# A nanobody against ribosomal protein mL53

The starting design is a 114-residue nanobody modelled against large ribosomal subunit protein mL53 from Aspidochirotida. All structures and binding effects described here are computed and await experimental testing.

Target sequence: MAKRAFEQVSLQFVKQIRLQFCPWEKSAKETRSFFSIIATNKVRETNPNCKFKTEVKHDGSTPQVLIEFDDGKKLLFKSEHLMCKEMVQKFTAIQQQKVAGAVNGGP

Starting nanobody, numbered sequentially along the chain: QVQLVESGGGLVQAGGSLRLSCAASGSNLNYFMMGWYRQAPGKQRELVAAIFFNEPPVYADSVKGRFTLSRDNAKNTVYLQMNSLKPEDTAVYYCNVEYGGEYWGQGTQVTVSS

Modelled complex:
């Protein structure tokens, strides 16, 4: 049975992930779903040093996910209108580029 | 797969107290939102209290100062201490866990008589 390539989530080269949401905003649900995928034991084992930070807002703020990579680059999802699947796809593409860059940049 | 076991509902006089508990089976759920919703007849299900990761619990304005949510991580259990109960708190209370999906308990009736 074939699987889509982005279903294999890795946190390699990820320094920190910060989740921000307001529990009363319906739009935050896809953002929490994304977090639940990347926070599973299997995914966390790909990089035990990756830090997870959360901020629960009470003011109706729209949700955000900020991902900082080891090289200092950052990925920001302003996720009010994003599906969990879209965030997984974009994150995985960028993470895989860093894997490829590490291989090509080696000796 | 997550299974939720709720307990603690019942009939109580106004001003009284109840303690709800919800035990979740499964692995470590600390990174996921756990909490309580309630639904009164003719109303939409509403968030009452929730705990997420290392954040302090959040509460609906209507229950702040009267309800206290706590979590025992060793038991994967959340507790809702409900004090100073009012007839307006009458509802079916549902435990909720977001873990790779959304899981709900069967609901427990809380009835507050005047």
């Amino acid at each position: 049975m074939a699987k889509r390539a982005f279903e294999q989530v890795s946190l390699q080269f990820v320094k920190q992930i910060r989740l921000q949401f307001c529990p009363w905003e319906k739009s935050a649900k896809e953002t929490r779903s994304f977090f639940s995928i990347i926070a599973t034991n299997k995914v966390r084992e790909t990089n035990p040093n990756c830090k997870f930070k959360t901020e629960v807002k009470h003011d109706g703020s729209t949700p955000q996910v900020l991902i900082e990579f080891d090289d200092g680059k950052k990925l920001l999802f302003k996720s009010e209108h994003l599906m969990c699947k879209e965030m997984v796809q974009k994150f995985t593409a960028i993470q895989q580029q860093k894997v490829a860059g590490a291989v090509n940049g080696g000796p | 797969q997550v299974q939720l076991v709720e307990s603690g509902g019942g009939l109580v006089q106004a001003g009284g107290s109840l303690r709800l508990s919800c035990a979740a089976s499964g692995s470590n759920l600390n990174y996921f939102m756990m909490g309580w919703y309630r639904q009164a007849p003719g109303k939409q299900r509403e968030l009452v209290a929730a705990i997420f990761f290392n954040e302090p619990p959040v509460y609906a304005d209507s229950v702040k100062g009267r309800f206290t949510l706590s979590r025992d991580n060793a038991k994967n259990t959340v507790y809702l201490q409900m004090n100073s109960l009012k007839p307006e708190d009458t509802a079916v209370y549902y435990c909720n866990v977001e873990y790779g999906g959304e899981y709900w308990g069967q609901g427990t009736q809380v009835t507050v008589s005047s």

The nanobody's CDR1 lies against the target helix bearing Arg32, Ser36 and Ala39. CDR2 covers the target's Leu19, Phe21, Phe35 and the strand around Thr54, while framework Leu47 rests on target Trp24. In CDR3, Glu98 and Glu102 form salt bridges with target Arg32 and Lys29, respectively.

Each design adds one nanobody mutation to the baseline, the best design so far.

## Tyr59 to Phe

Tyr59, in CDR2, only grazes target Trp24. Removing its hydroxyl leaves predicted affinity essentially unchanged, and the baseline stands. Phe makes the same glancing contact, so the hydroxyl appears dispensable.

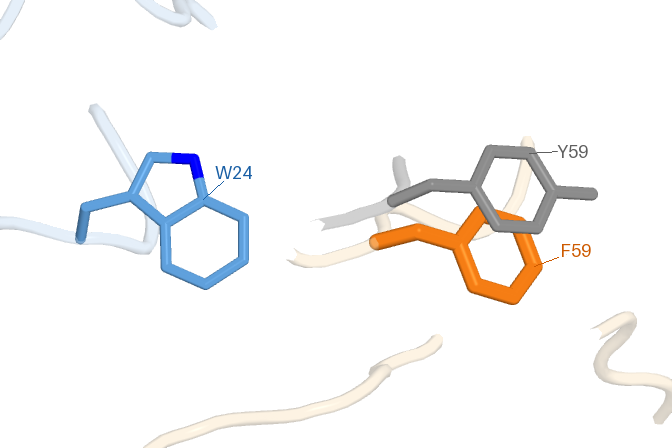
Tyr59 to Phe beside target Trp24, with the old side chain gray, the new one orange and target residues blue. Each close-up shows one of several predicted models, with close polar atoms joined by dashes; only those that persist from model to model count as bonds in the text.

## Phe53 to Ser

Phe53, in CDR2, packs against the target's Phe52 and Thr54. The mutation is computed to be favorable and enters the baseline. Ser makes no lasting contact, but the nanobody's Met33 reaches target Pro23 and its own Phe52 reaches target Val56, while its Phe32 leaves Ser36. Removing bulk may let neighboring residues settle closer.

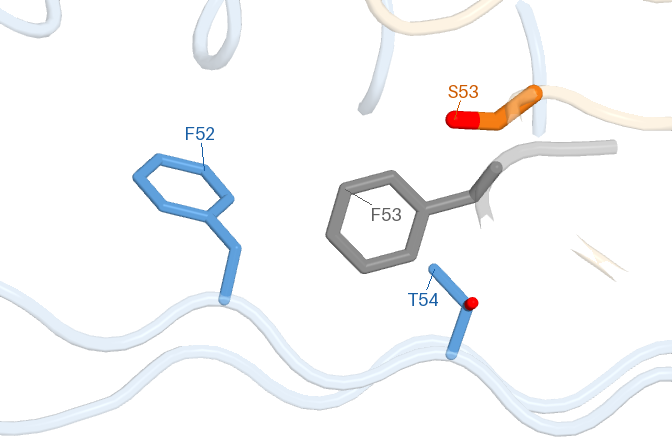
Phe53 to Ser, with target Phe52 and Thr54.

## Phe52 to Leu

The nanobody's Phe52, in CDR2, spans target Leu19, Phe21, Arg32, Phe35, Thr54 and Val56. With Leu, predicted affinity is lower. The pose shifts and Leu retains only Phe21, suggesting that a branched side chain fits this broad, mostly hydrophobic patch poorly.

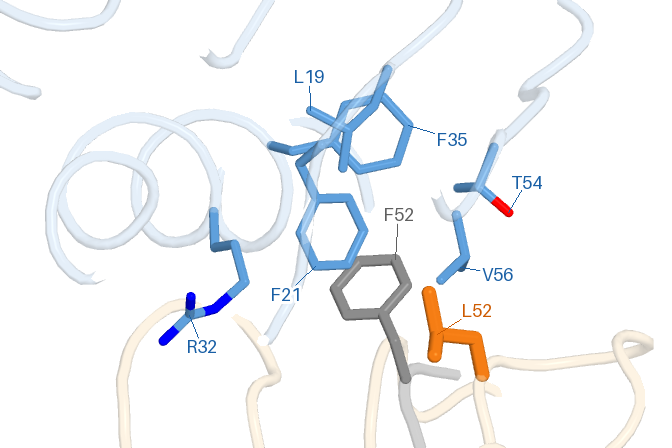
Phe52 to Leu, with target Leu19, Phe21, Arg32, Phe35, Thr54 and Val56.

## Tyr59 to Phe, with Ser53 present

In the current baseline, Tyr59 hydrogen-bonds through its backbone to target His58. The calculation is again indifferent to Phe, and Tyr stays. The bond survives, as it needs no side-chain hydroxyl.

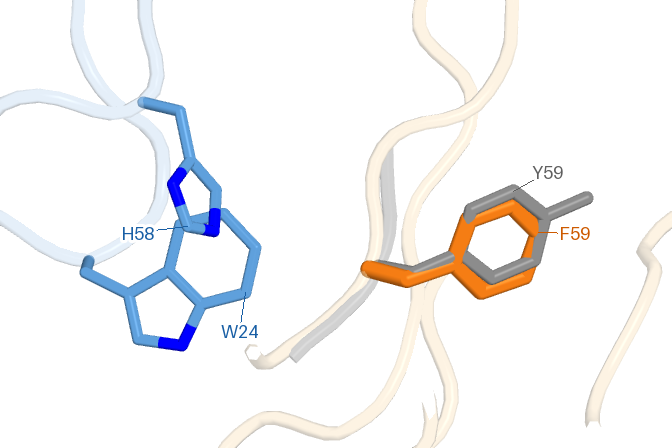
Tyr59 to Phe, with target Trp24 and His58.

## Phe52 to Met

Flexible Met replaces the ring that covers the target's Leu19, Phe21 and Phe35 patch. This design is expected to be a much weaker binder. Met keeps all the ring's partners except Arg32, although nanobody Glu55 loses its hydrogen bond to target Thr54. Such modest changes do not fully explain the drop.

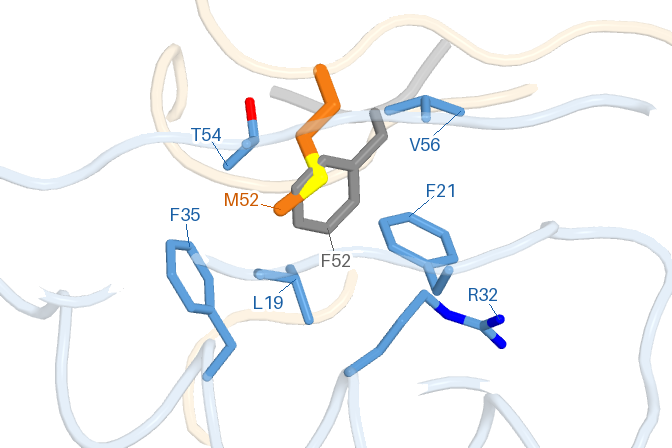
Phe52 to Met, with target Leu19, Phe21, Arg32, Phe35, Thr54 and Val56.

## Met33 to Ile

Met33, in CDR1, lies against target Phe21, Pro23 and Arg32. Ile is disfavored by the calculation. In a shifted pose it touches only target Phe35, and nanobody Phe52 loses several partners. The shorter, branched side chain probably lacks Met's reach.

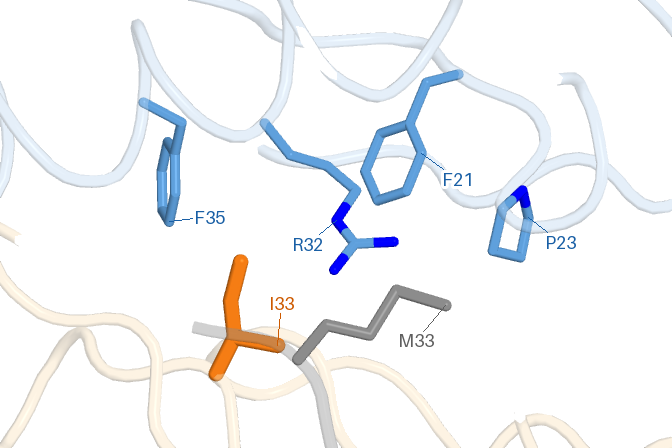
Met33 to Ile, with target Phe21, Pro23, Arg32 and Phe35.

## Glu98 to Gly

Glu98, in CDR3, forms a salt bridge with target Arg32. With Gly, the modelled interface deteriorates sharply, and the nanobody cannot be placed reliably. Deleting the side chain probably strips Arg32 of a partner and loosens the loop.

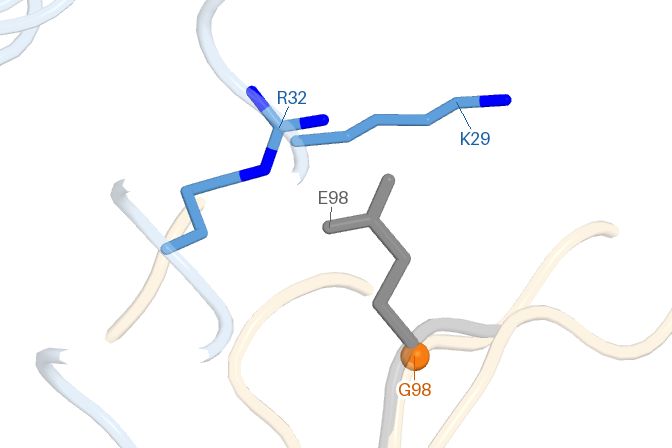
Glu98 to Gly, laid onto the earlier pose, with target Lys29 and Arg32.

## Glu98 to Leu

Leu offers similar bulk without the charge that pairs with target Arg32. Predicted affinity holds about level, and Glu is retained. Leu packs against Arg32 in a shifted pose, while the backbone of nanobody Asn28 and Asn30 bonds to target Asn41. Packing and these new bonds may compensate for the salt bridge.

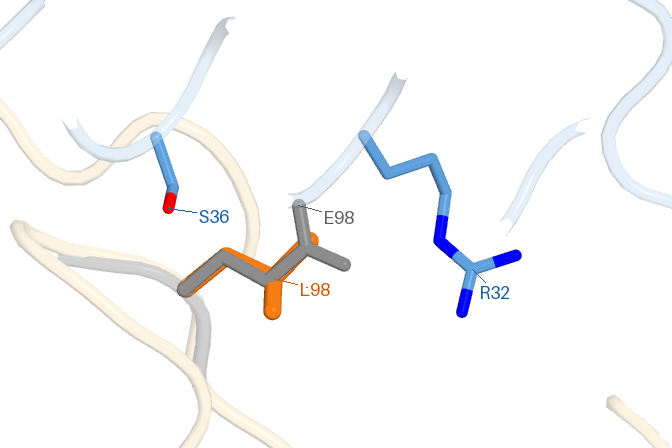
Glu98 to Leu in the new pose, with target Arg32 and Ser36.

## Tyr31 to Asp

Tyr31, in CDR1, contacts target Ala39 and Arg44 and hydrogen-bonds to the latter. Asp is strongly disfavored by the calculation. It forms a salt bridge with Arg44, but the pose shifts, breaking nanobody Met33's contact with Pro23 and Glu55's bond to Thr54. An exposed ion pair apparently cannot repay those losses.

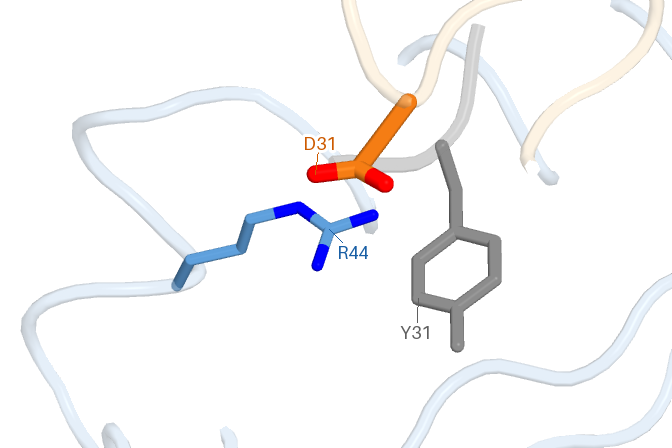
Tyr31 to Asp in the new pose, with target Arg44.

## Tyr31 to Asn

A neutral amide replaces the ring beside target Ala39 and Arg44. The mutation is computed to be unfavorable. Asn still touches Arg44 but loses Ala39 and the hydrogen bond. As with Asp, a short polar side chain seems a poor substitute for the ring.

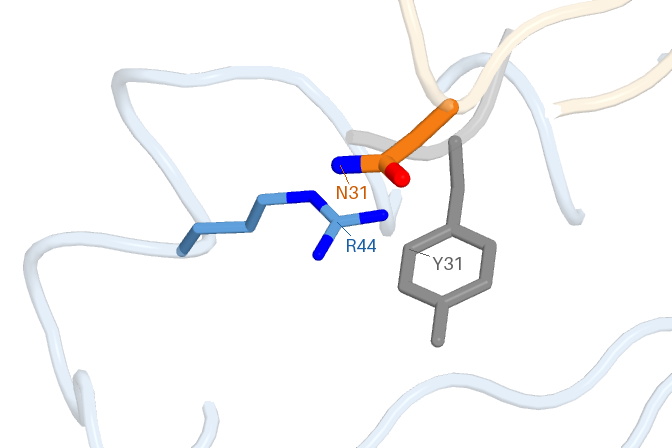
Tyr31 to Asn in the new pose, with target Arg44.

## Tyr31 to Trp

Trp enlarges the ring that meets target Ala39 and Arg44. The modelled interface is about as good as before, so Tyr remains. Trp finds no stable partner, but the pose shifts and nanobody Phe32 takes over target Phe21 and Arg32 from Met33, also reaching Leu19. This repacking may offset the loss.

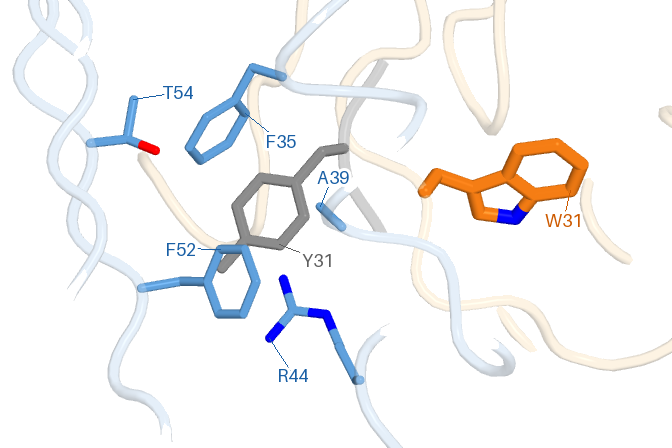
Tyr31 to Trp, with target Phe35, Ala39, Arg44, Phe52 and Thr54.

## Glu98 to Lys

This mutation reverses the charge facing target Arg32. Predicted affinity is far lower. The nanobody adopts a different pose, with Lys merely brushing target Gln12. Repulsion from Arg32 is the likely cause, given that neutral Leu is tolerated.

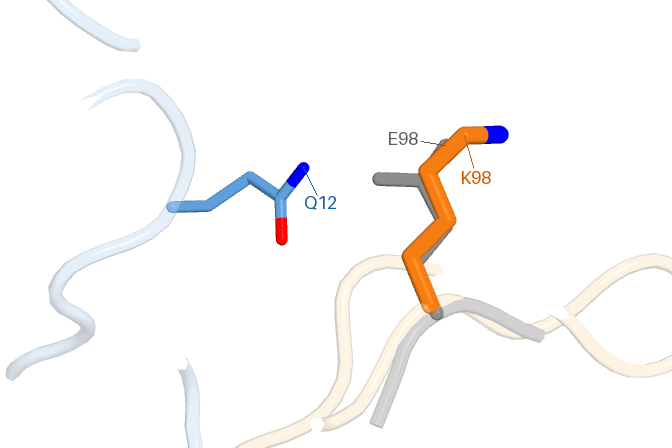
Glu98 to Lys in the new pose, with target Gln12.

## Asn28 to Asp

Asn28, in CDR1, makes only marginal contact with target Asn41. The Asp design is expected to be a stronger binder and becomes the baseline. Asp remains peripheral, but the pose shifts: nanobody Phe32 settles onto target Leu19, Phe21 and Arg32 as Met33 withdraws. Trp31 produces similar repacking without a gain, so the contacts alone leave the benefit unexplained.

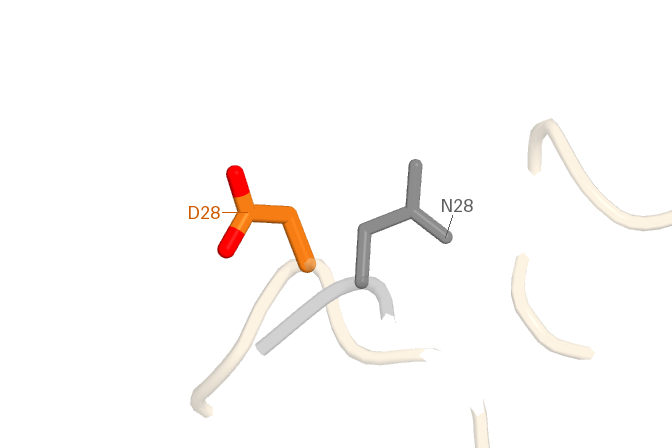
Asn28 to Asp in the new pose, with no target residue near enough to draw.

## Glu102 to Lys

Glu102, in CDR3, pairs with target Lys29. With Lys, the modelled interface deteriorates. The two lysines touch, but the salt bridge is gone and the shifted pose pulls nanobody Phe32 off Leu19, Phe21 and Arg32. Like charges probably suit this spot poorly.

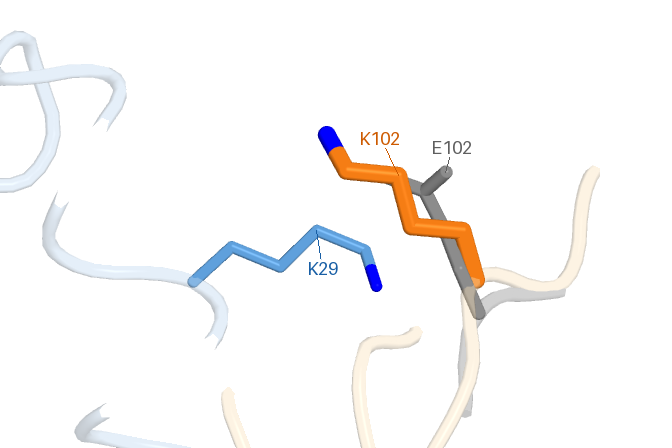
Glu102 to Lys in the new pose, with target Lys29.

## Phe52 to Gly

The nanobody's Phe52 now rests on target Phe21, Pro23, Arg32 and Val56. Removing the side chain makes little difference to predicted affinity, and the baseline is kept. Gly skims target Thr54 and Val56, while a pose shift brings nanobody Tyr31 onto the target's Phe52 and Thr54. Rearrangement may compensate here, though Leu and Met, which fare worse, belong to an earlier baseline.

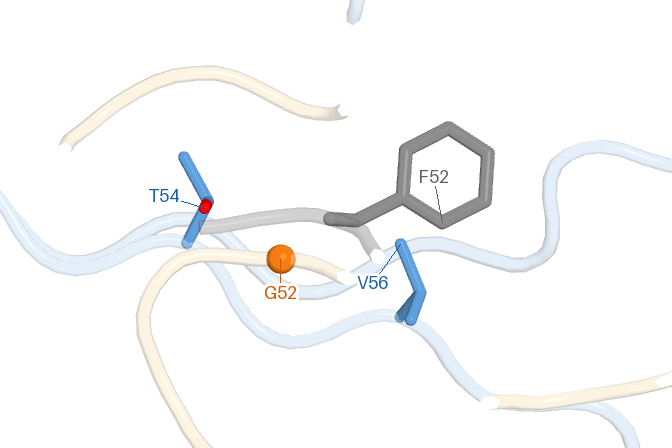
Phe52 to Gly in the new pose, with target Thr54 and Val56.

## Tyr59 to Ser

Tyr59 again lies at the fringe of target Trp24. The calculation disfavors Ser. Its backbone bonds to target His58, but the pose shifts and nanobody Phe32 leaves its patch. Since Phe is tolerated, the ring may help support CDR2.

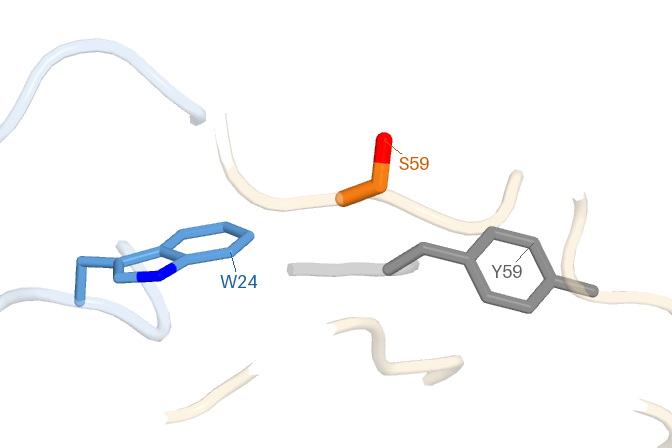
Tyr59 to Ser, with target Trp24.

## Tyr99 to Pro

Tyr99, in CDR3, packs against target Thr40 and hydrogen-bonds to the backbone of Asn41. Pro is expected to give a weaker binder. It touches target Ser36 instead, in a shifted pose that also displaces nanobody Phe32. Pro lacks Tyr's reach and hydroxyl, and may distort the loop.

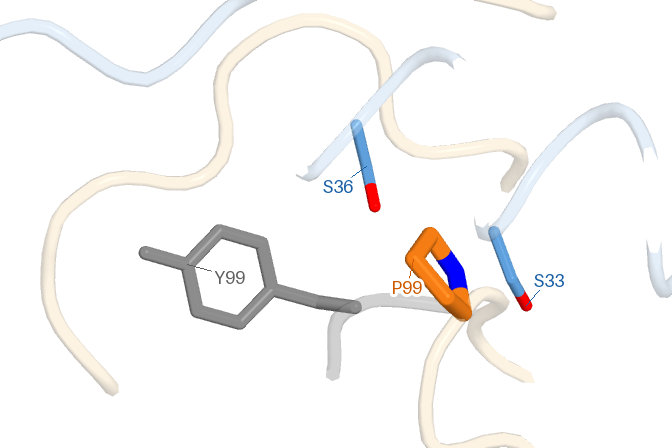
Tyr99 to Pro in the new pose, with target Ser33 and Ser36.

## Asn96 to Gln

Asn96, at the base of CDR3, has no consistent target contact. With Gln, predicted affinity is higher, and the mutation joins the baseline. Gln hydrogen-bonds to target Arg32, probably because one extra methylene brings its amide within reach.

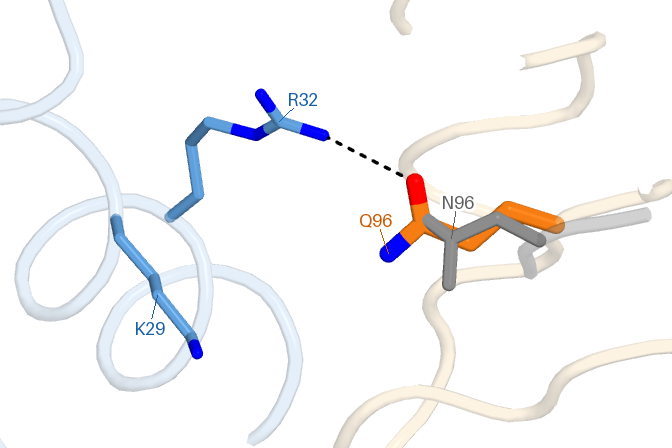
Asn96 to Gln, with target Lys29 and Arg32.

## Leu29 to Phe

Leu29, in CDR1, scarcely meets target Asn41. The mutation is computed to be highly unfavorable and is not kept. Phe gains no firm contact, and nanobody Phe32 loses target Leu19, Phe21 and Arg32. The larger ring may disturb the shape of CDR1.

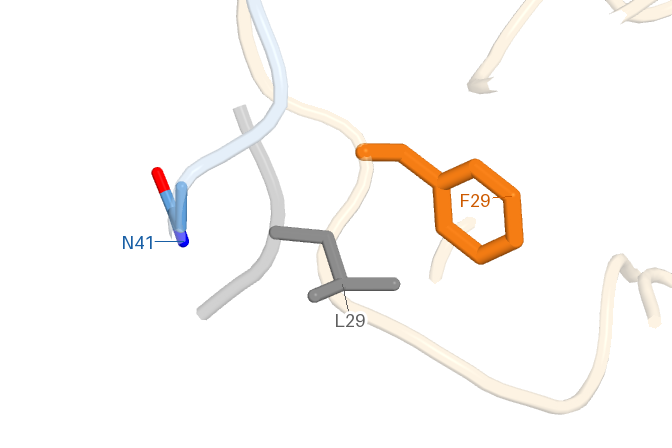
Leu29 to Phe, with target Asn41.

## The resulting design

The best design combines Phe53 to Ser, Asn28 to Asp and Asn96 to Gln. Its interface is modelled with confidence, and its predicted affinity is far higher than at the start.

Final sequence: QVQLVESGGGLVQAGGSLRLSCAASGSDLNYFMMGWYRQAPGKQRELVAAIFSNEPPVYADSVKGRFTLSRDNAKNTVYLQMNSLKPEDTAVYYCQVEYGGEYWGQGTQVTVSS

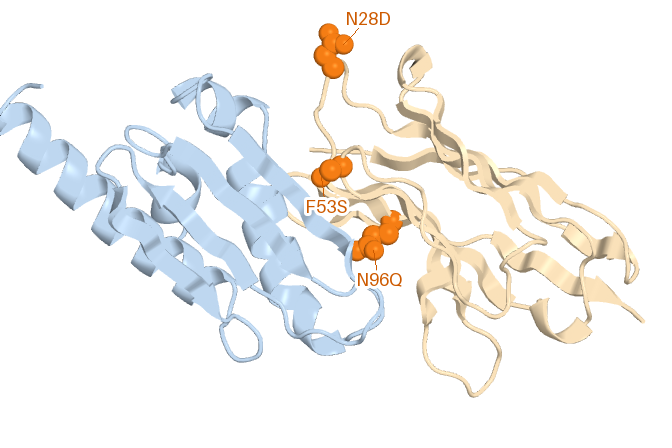
The final complex, with the target pale blue, the nanobody pale orange and the mutated side chains as orange spheres.

## What the target wants

The predictions favor surrounding target Arg32 with hydrogen-bond partners, here nanobody Tyr37, Gln96 and Glu98. Leu is tolerated at position 98, but Gly and Lys are strongly disfavored. Positive charge is also best avoided at position 102, near target Lys29.

In the final model, nanobody Phe32 and Phe52 cover the hydrophobic surface around target Phe21, while Leu47, Val58 and Ala60 enclose target Trp24. The calculations prefer Phe to Leu or Met at position 52, although Gly is tolerated in a rearranged pose. They also favor nanobody Tyr99 over Pro for reaching target Thr40 and Asn41.

Supporting positions on the nanobody matter too. The predictions favor small Ser at 53, Asp at 28, aromatic rings rather than short polar side chains at 31 and 59, Met over Ile at 33, and Leu over Phe at 29. Even residues that hardly touch the target can change predicted affinity, probably by shaping how the loops sit.